Review of nanobody variants against Loigolactobacillus thioredoxin

The starting design is a 120-residue nanobody that sets all three of its CDR loops against thioredoxin from Loigolactobacillus, along a stretch of strand and its surroundings. All effects on binding described here, like the structures behind them, are computed predictions and have not been measured.

Target sequence: MAVNSKATNFFSLIQQEWVLVDFWAAWCTPCQKTTPILLACEKEIPAVHVVRVNVDEEPTIAEKCQVQGLPTLMIFHNGKPVRRVAGYQPKERVRAALADLNVF

Starting nanobody: QVQLVESGGGVVQPGRSLRLSCAASGFISNLLYMGWYRQAPGKQRELVASIEILFGETNYADSVKGRFTISRDNSKNTMYLQMNSLKPEDTAVYYCATGSGAGPADYEYWGQGTQVTVSS

Co-folded model of the target and the binder:
């Protein structure tokens, strides 16, 4: 299940082995399509954890990660950011990025 | 459109130092890594050093560890490569690059390159 991050726990949550961070906002229509895709990846790939960050509720996290557009996906490995993907991506592109990083 | 301009290359004797600069301009929406690559005549382009821009983690090729330092000036949108104790095998065209990930296929923007020649 995706975890909604707050400023106090974000940096702890990204320490998990593989974290997909979903930056979103309520006004962002394409973001609505991203969540089911990331949840499916999390369910299918045991090493993957999804963390969701609402940029309106957590602007400090979004600023620190230099998020400039939505949706934005960031992939973390053991707390280290290893890939940024701006814009909507279909499930097969998300899975390809994870495969490229040897997540599964 | 991101534009990258390298400077600071030249001809130096072994053991000397050079400092390369890379000025980045334009909109960089997917930026996560900045790096320096080099290509010697007859060889493939290779990573020299990279910096991850959010937390500042750096990576170096084994051949340059302890001699080269990558850094970034947040206020000037500029990346640097300090090259100390230069050796003839460091002779190459040096390219700065930026990308959305750490791998060479993830680097989307490249400068034109600056020549570094180390010879006695």
């Amino acid at each position: 299940m995706a975890v909604n991050s707050k400023a106090t726990n974000f940096f702890s949550l990204i320490q998990q082995e593989w974290v997909l961070v979903d930056f979103w906002a309520a006004w962002c229509t394409p973001c609505q399509k991203t969540t089911p895709i990331l949840l499916a990846c999390e369910k299918e790939i045991p090493a993957v954890h999804v963390v969701r960050v609402n940029v309106d509720e957590e602007p400090t996290i979004a600023e620190k990660c230099q998020v400039q557009g939505l949706p934005t996906l960031m992939i973390f490995h053991n707390g280290k950011p290893v890939r940024r993907v701006a814009g909507y991506q279909p499930k097969e592109r998300v899975r390809a990025a994870l495969a490229d990083l040897n997540v599964f | 459109q991101v534009q990258l301009v390298e400077s600071g290359g030249g001809v130096v004797q072994p053991g000397r130092s050079l400092r390369l600069s890379c000025a980045a301009s334009g909109f960089i929406s997917n930026l996560l890594y900045m790096g320096w690559y080099r290509q010697a005549p007859g060889k493939q382009r290779e990573l020299v050093a990279s910096i991850e821009i959010l937390f500042g983690e750096t990576n170096y090729a084994d051949s340059v560890k302890g001699r080269f330092t990558i850094s970034r000036d947040n206020s000037k949108n500029t990346m640097y490569l300090q090259m100390n104790s230069l050796k003839p095998e460091d002779t190459a065209v040096y390219y700065c690059a930026t990308g959305s990930g750490a791998g060479p296929a993830d680097y989307e923007y490249w400068g034109q390159g600056t020549q570094v020649t180390v010879s006695s």

Residues are numbered sequentially along each chain, without an antibody numbering scheme. The site centres on the target strand from Lys80 to Ala86. In the binder's CDR1, Asn30, Leu31 and Tyr33 hydrogen-bond to this strand while Leu32 lies against it. CDR2 gathers around target Pro81 and reaches Phe11, Cys65, Gln66, Met74 and Lys80. CDR3 adds a backbone hydrogen bond from Ser100 to target Arg84 and a salt bridge from Asp106 to target Arg83. Each round makes one edit to the binder and compares the variant with the baseline, the best design so far.

Round 1 makes the edit Leu32Ile in CDR1, where the leucine rests on target Pro81, Val82, Arg83 and Arg84. The edit is predicted to destabilize the complex severely, and the starting design stays the baseline. The variant has no reliable pose from which to read contacts. Isoleucine is as large and as hydrophobic as leucine but branches nearer the backbone, so shape is the likely problem.

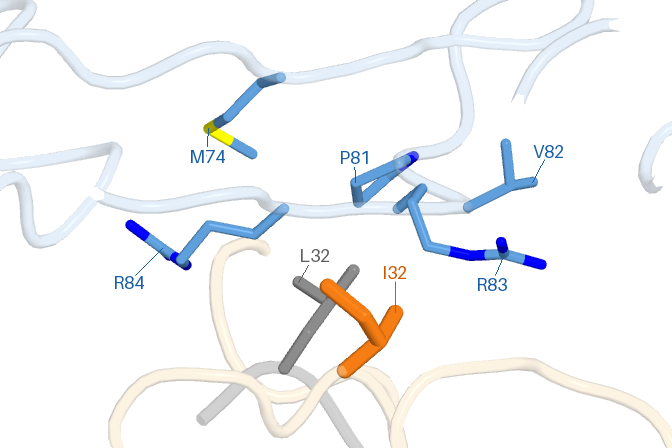
Leu32Ile beside target Met74 and Pro81 to Arg84, with the old side chain gray, the new one orange and target residues blue. Each close-up shows one of several predicted models, with close polar atoms joined by dashes; some don't hold up in repeat predictions, and the text doesn't count them.

Round 2 tries Asn30Met, replacing the CDR1 residue that hydrogen-bonds to the backbone of target Ala86. The prediction is a less stable complex, and the edit is dropped. Where the binder sits becomes uncertain. Methionine has no amide group, and losing that hydrogen bond is a plausible cause.

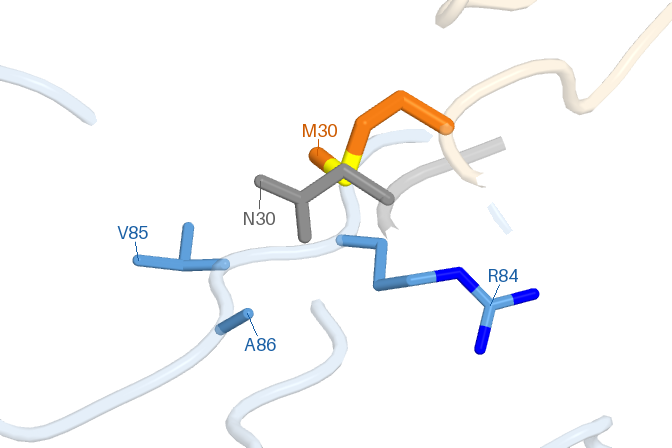
Asn30Met with target Arg84, Val85 and Ala86.

In round 3, Leu54Tyr changes a CDR2 residue that touches target Cys65, Gln66, Met74 and Pro81. Tyrosine is predicted to destabilize the complex, so the baseline is unchanged. No dependable placement emerges, but a long, rigid ring ending in a hydroxyl may fit poorly in a space that accommodates an aliphatic side chain.

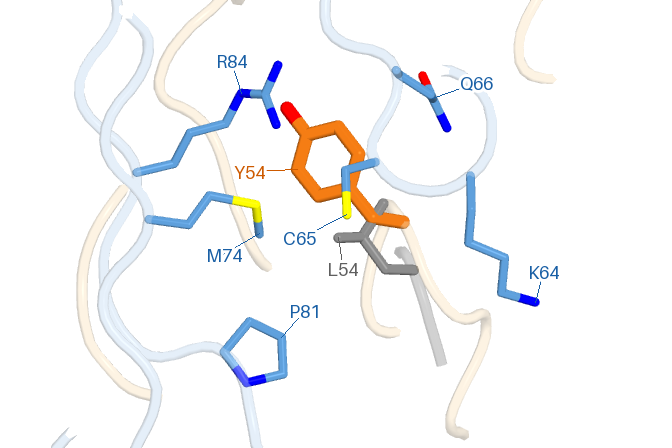
Leu54Tyr among target Lys64, Cys65, Gln66, Met74, Pro81 and Arg84.

Round 4 returns to the asparagine bonded to target Ala86, this time with Asn30Gly. This is also predicted to destabilize the complex, and asparagine stays. The pose is again in doubt. Glycine removes the side chain and may loosen the loop. Since a longer residue and a smaller one both fall short, the missing amide is the simplest shared explanation.

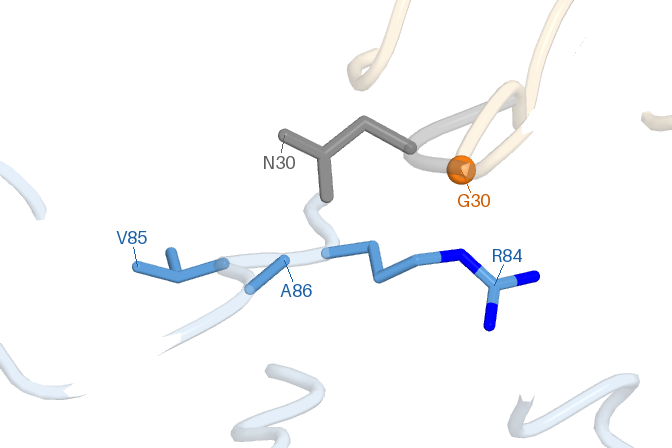
Asn30Gly next to target Arg84, Val85 and Ala86.

Round 5 moves to CDR3 with Asp106Glu. The aspartate forms a salt bridge with target Arg83 while lying near the like charge of target Asp100. The computed effect is destabilizing, and the edit is set aside. The variant cannot be placed with confidence. Its charge is unchanged, so the extra methylene may put the carboxylate in a less suitable spot between those oppositely charged target residues.

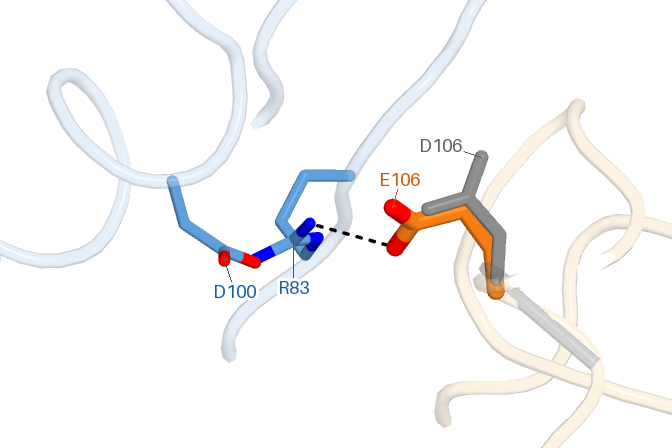
Asp106Glu near target Arg83 and Asp100, with the old binder overlaid on the new pose.

Glu108Asp, in round 6, shortens a CDR3 side chain that has no consistent contact with the target. It is predicted to destabilize the complex and is not kept. The resulting pose is unreliable, and the contacts do not explain the loss. An indirect effect on the shape of CDR3 is possible.

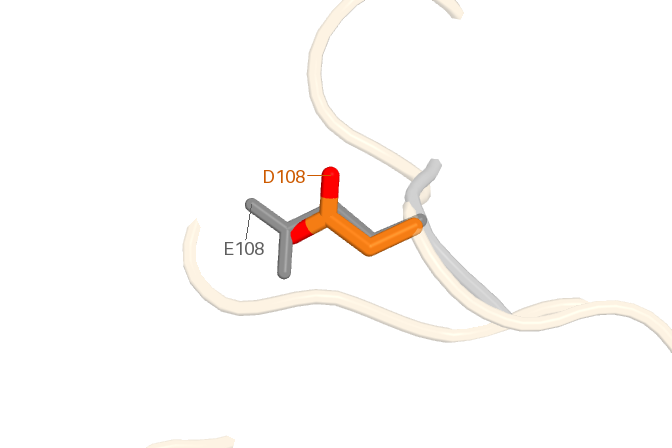
Glu108Asp with the old binder overlaid on the new pose and no target residue close enough to draw.

Round 7 tests Glu57Trp in CDR2, where the glutamate lies against target Lys80 and forms a salt bridge with it. The edit is predicted to stabilize the complex, and the variant becomes the baseline. Tryptophan gives up the salt bridge but still rests on the lysine. Elsewhere, binder Asn30 now touches target Arg84, binder Phe55 reaches target Lys64, and binder Ala102 pairs its backbone with that of target Val82. A broad ring suits the hydrocarbon stem of a lysine, and it may help the neighbouring loops settle onto the target.

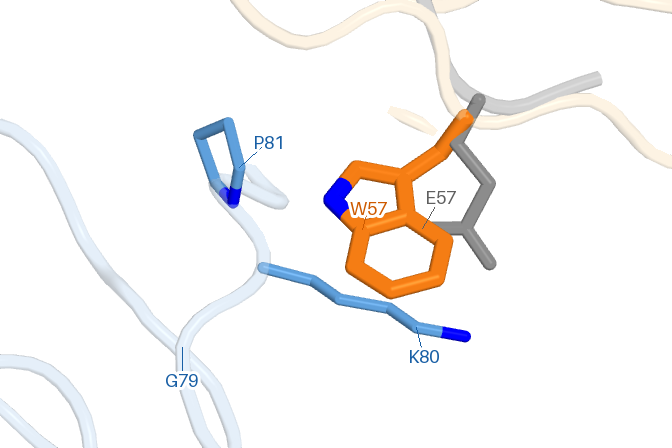
Glu57Trp beside target Gly79, Lys80 and Pro81.

Round 8 introduces Gly103Leu at a CDR3 position that makes no lasting contact with the target. The complex is predicted to be more stable, so Leu103 joins Trp57 in the baseline. The new side chain lies against Asp100 and Leu101 in a target helix. The gain probably comes from burying nonpolar surface that glycine cannot reach.

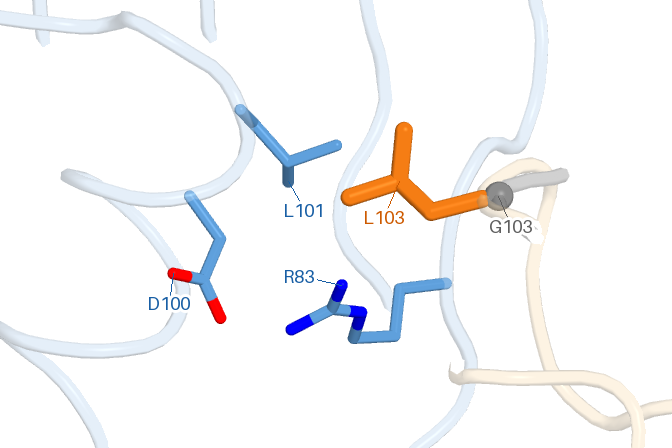
Gly103Leu with target Arg83, Asp100 and Leu101.

In round 9 the edit is Tyr33Trp. This CDR1 tyrosine hydrogen-bonds to the backbone of target Pro81 and leans on target Val82. Predicted stability is about the same, and the baseline keeps tyrosine. Tryptophan retains the bond to Pro81 and touches target Lys80 in place of Val82. Binder Trp57 gains contact with target Gly79, while binder Leu31 loses its backbone hydrogen bond to target Arg84. The gains and losses appear to cancel.

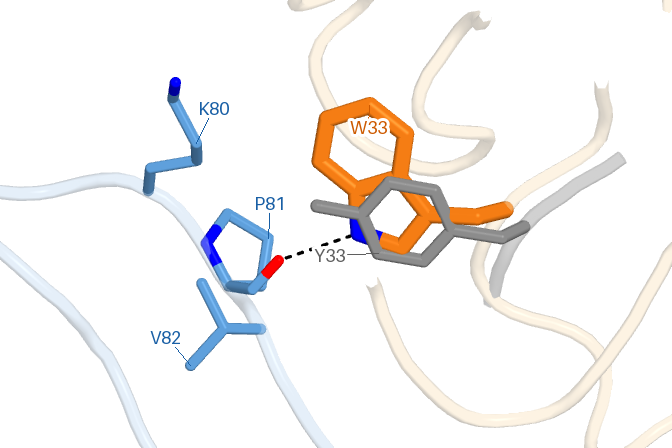
Tyr33Trp along target Lys80, Pro81 and Val82.

Round 10 tries Leu32Trp, enlarging the residue that in the current baseline covers target Pro81, Val82 and Arg83. A large destabilization is predicted, and leucine remains. The binder finds no trustworthy pose. The indole ring is probably too bulky for a position whose neighbours must lie close enough to hydrogen-bond to the target strand.

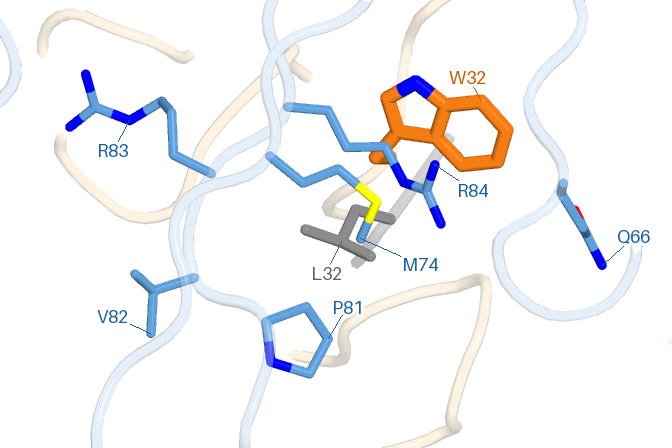
Leu32Trp among target Gln66, Met74 and Pro81 to Arg84.

With Leu32Arg, round 11 replaces the same leucine on target Pro81 to Arg83 with a long, charged side chain. This too is predicted to destabilize the complex greatly, leaving the baseline as it is. The placement is too uncertain to interpret. Arginine lacks leucine's compact nonpolar shape, and its charge may be unwelcome near target Arg83 and Arg84.

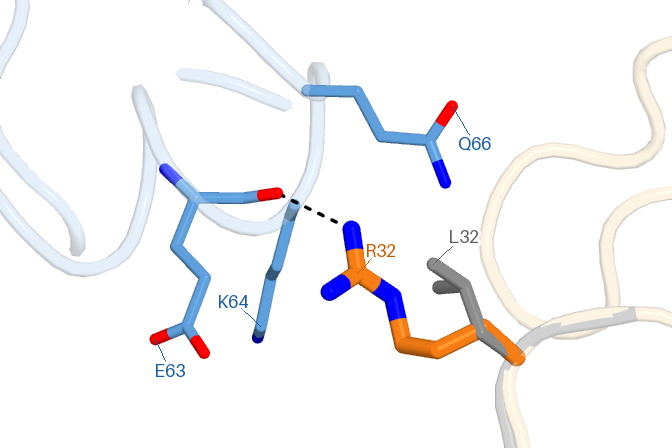
Leu32Arg with target Glu63, Lys64 and Gln66, and the old binder overlaid on the new pose.

Round 12 makes the edit Gly101Arg in CDR3, where the glycine only grazes target Val82 and Arg83. The variant is predicted to form a less stable complex and is discarded. The arginine forms a salt bridge with target Asp100 but also lies against the like-charged target Arg83. Binder Ala102 gains a backbone hydrogen bond to that Arg83, and binder Leu103 reaches target His77 and Val82. However, binder Leu31 and Ser100 both lose their backbone hydrogen bonds to target Arg84, and binder Tyr33 leaves target Val82. Charge repulsion and the disturbed strand contacts seem to outweigh the additions.

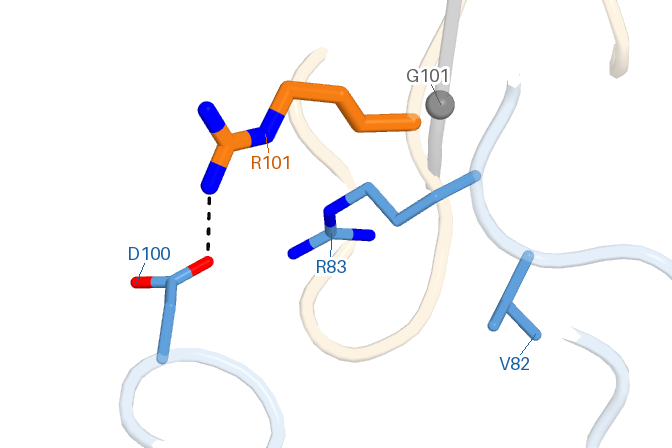
Gly101Arg near target Val82, Arg83 and Asp100.

Round 13 applies Leu54Ile in CDR2, where the leucine now touches target Cys65 and Gln66. Isoleucine is predicted to stabilize the complex and is carried forward with Trp57 and Leu103. It keeps the contact with Cys65 and trades Gln66 for target Lys64 and Met74. Taken with the tyrosine result, this suggests a site suited to a compact aliphatic residue, with isoleucine's branching giving the closer fit.

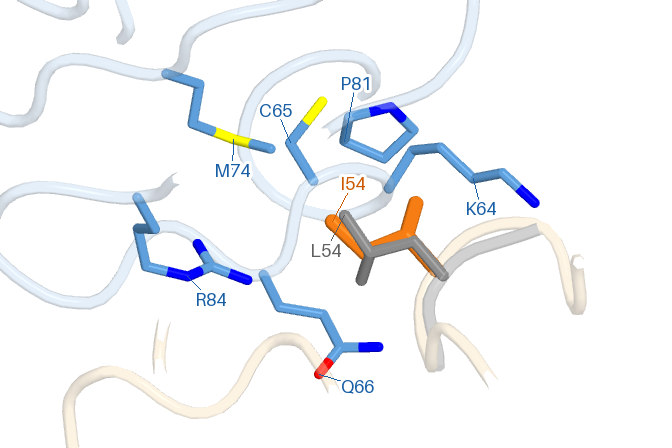
Leu54Ile among target Lys64, Cys65, Gln66, Met74, Pro81 and Arg84.

In round 14, Leu103Trp alters the CDR3 residue resting on target Asp100 and Leu101. The modelled complex is destabilized, so leucine is retained. Tryptophan touches target Leu101 but no longer Asp100. Its flat, rigid ring probably follows the helix surface less well than leucine does.

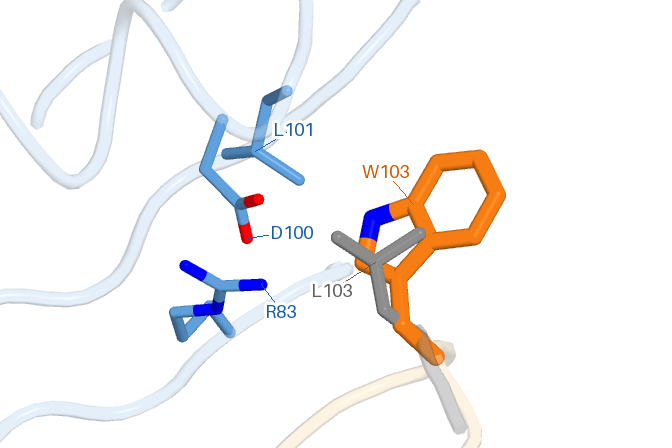
Leu103Trp with target Arg83, Asp100 and Leu101.

Round 15 tests Trp57Arg, exchanging the ring that lies on target Lys80. The edit is predicted to destabilize the complex sharply, and tryptophan stays. No convincing pose results. Of the side chains tried here, arginine alone shares the lysine's positive charge, so repulsion likely compounds the loss of the aromatic surface.

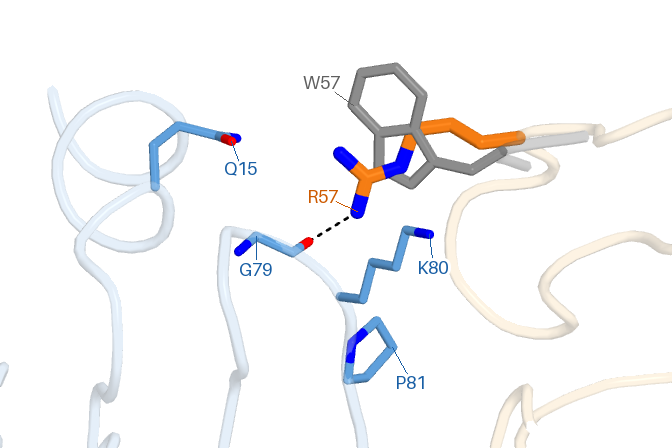
Trp57Arg near target Gln15, Gly79, Lys80 and Pro81, with the old binder overlaid on the new pose.

Asp106Tyr, in round 16, replaces the CDR3 aspartate that is salt-bridged to target Arg83. It is predicted to leave stability essentially unchanged, and the baseline keeps aspartate. The tyrosine lies against the same arginine, and contact with the ring may compensate for the lost ion pair. Since glutamate fares worse despite keeping the charge, fit seems to matter more here than charge alone.

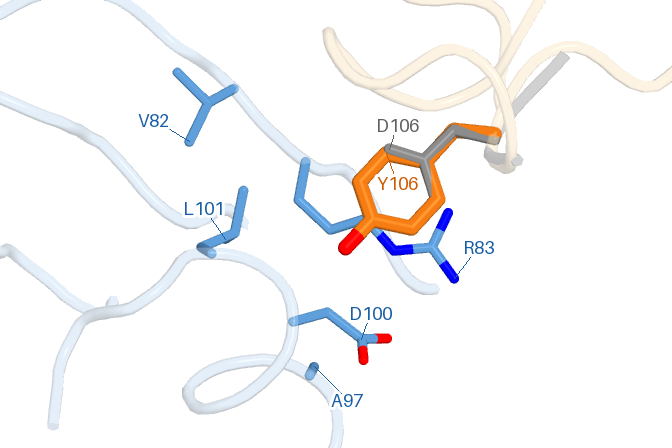
Asp106Tyr with target Val82, Arg83, Ala97, Asp100 and Leu101.

Round 17 repeats Leu32Ile, now on the baseline carrying Ile54, Trp57 and Leu103, where the leucine sits on target Pro81, Val82 and Arg83. Once more the predicted destabilization is large, and the edit is rejected. This time the pose can be read: isoleucine touches the same target residues and Arg84 as well, while binder Ile54 loses contact with target Lys64. These modest shifts do not account for so large a drop. Branching next to the backbone may strain CDR1, which would fit the result in both backgrounds.

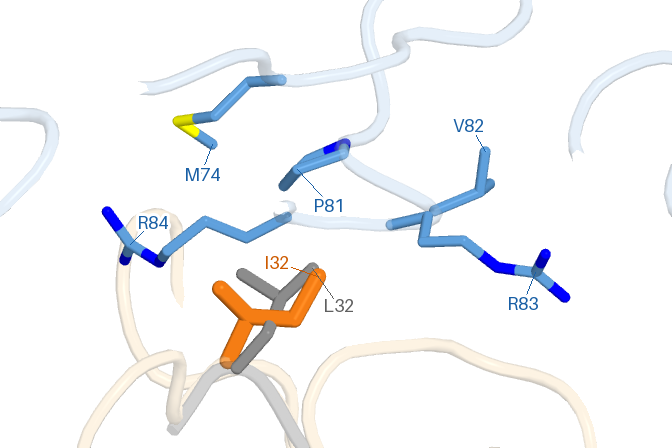
Leu32Ile beside target Met74, Pro81, Val82, Arg83 and Arg84.

The best-ranked design of the series combines Leu54Ile, Glu57Trp and Gly103Leu. It is predicted to form a far more stable complex than the starting design, and its interface is modelled with confidence.

Final nanobody: QVQLVESGGGVVQPGRSLRLSCAASGFISNLLYMGWYRQAPGKQRELVASIEIIFGWTNYADSVKGRFTISRDNSKNTMYLQMNSLKPEDTAVYYCATGSGALPADYEYWGQGTQVTVSS

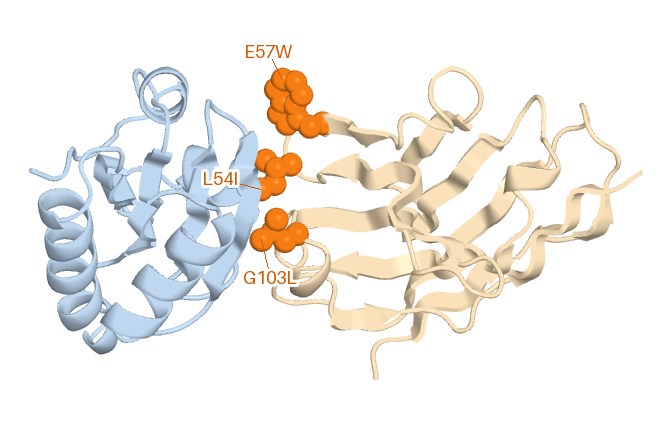
The whole final complex, with the target pale blue, the binder pale orange and the side chains that differ from the start as orange spheres.

The predictions favor a binder that follows the target strand from Lys80 to Ala86 closely. In the best design, binder Leu31 and Ser100 hydrogen-bond through their backbones to target Arg84, binder Ala102 pairs with target Val82, and binder Tyr33 bonds to the backbone of target Pro81. Binder position 32 is the least forgiving of those tested and favors leucine strongly over isoleucine, tryptophan or arginine. Position 30 prefers asparagine to methionine or glycine, although in the final model it rests on target Arg84 and Ala86 without its original hydrogen bond. Position 33 accepts tyrosine or tryptophan.

Around that core, the predictions favor hydrophobic side chains sized to each patch: isoleucine at binder position 54 against target Lys64, Cys65 and Met74, tryptophan at 57 on target Lys80, and leucine at 103 on target Asp100 and Leu101. Target Arg83 can be met by either aspartate or tyrosine at binder position 106. Binder Phe27 touches target Gln68, Glu52 touches target Pro81, and Phe55 spans target Phe11, Lys64, Phe76 and Pro81, but no round tests their importance.

The predictions disfavor arginine at binder positions 32, 57 and 101, all close to the positively charged strand, as well as the bulk of tyrosine at 54 or tryptophan at 103. They also caution against assuming that a conservative edit is harmless, since Leu32Ile, Asp106Glu and Glu108Asp each preserve the side chain's chemistry and are still predicted to destabilize the complex.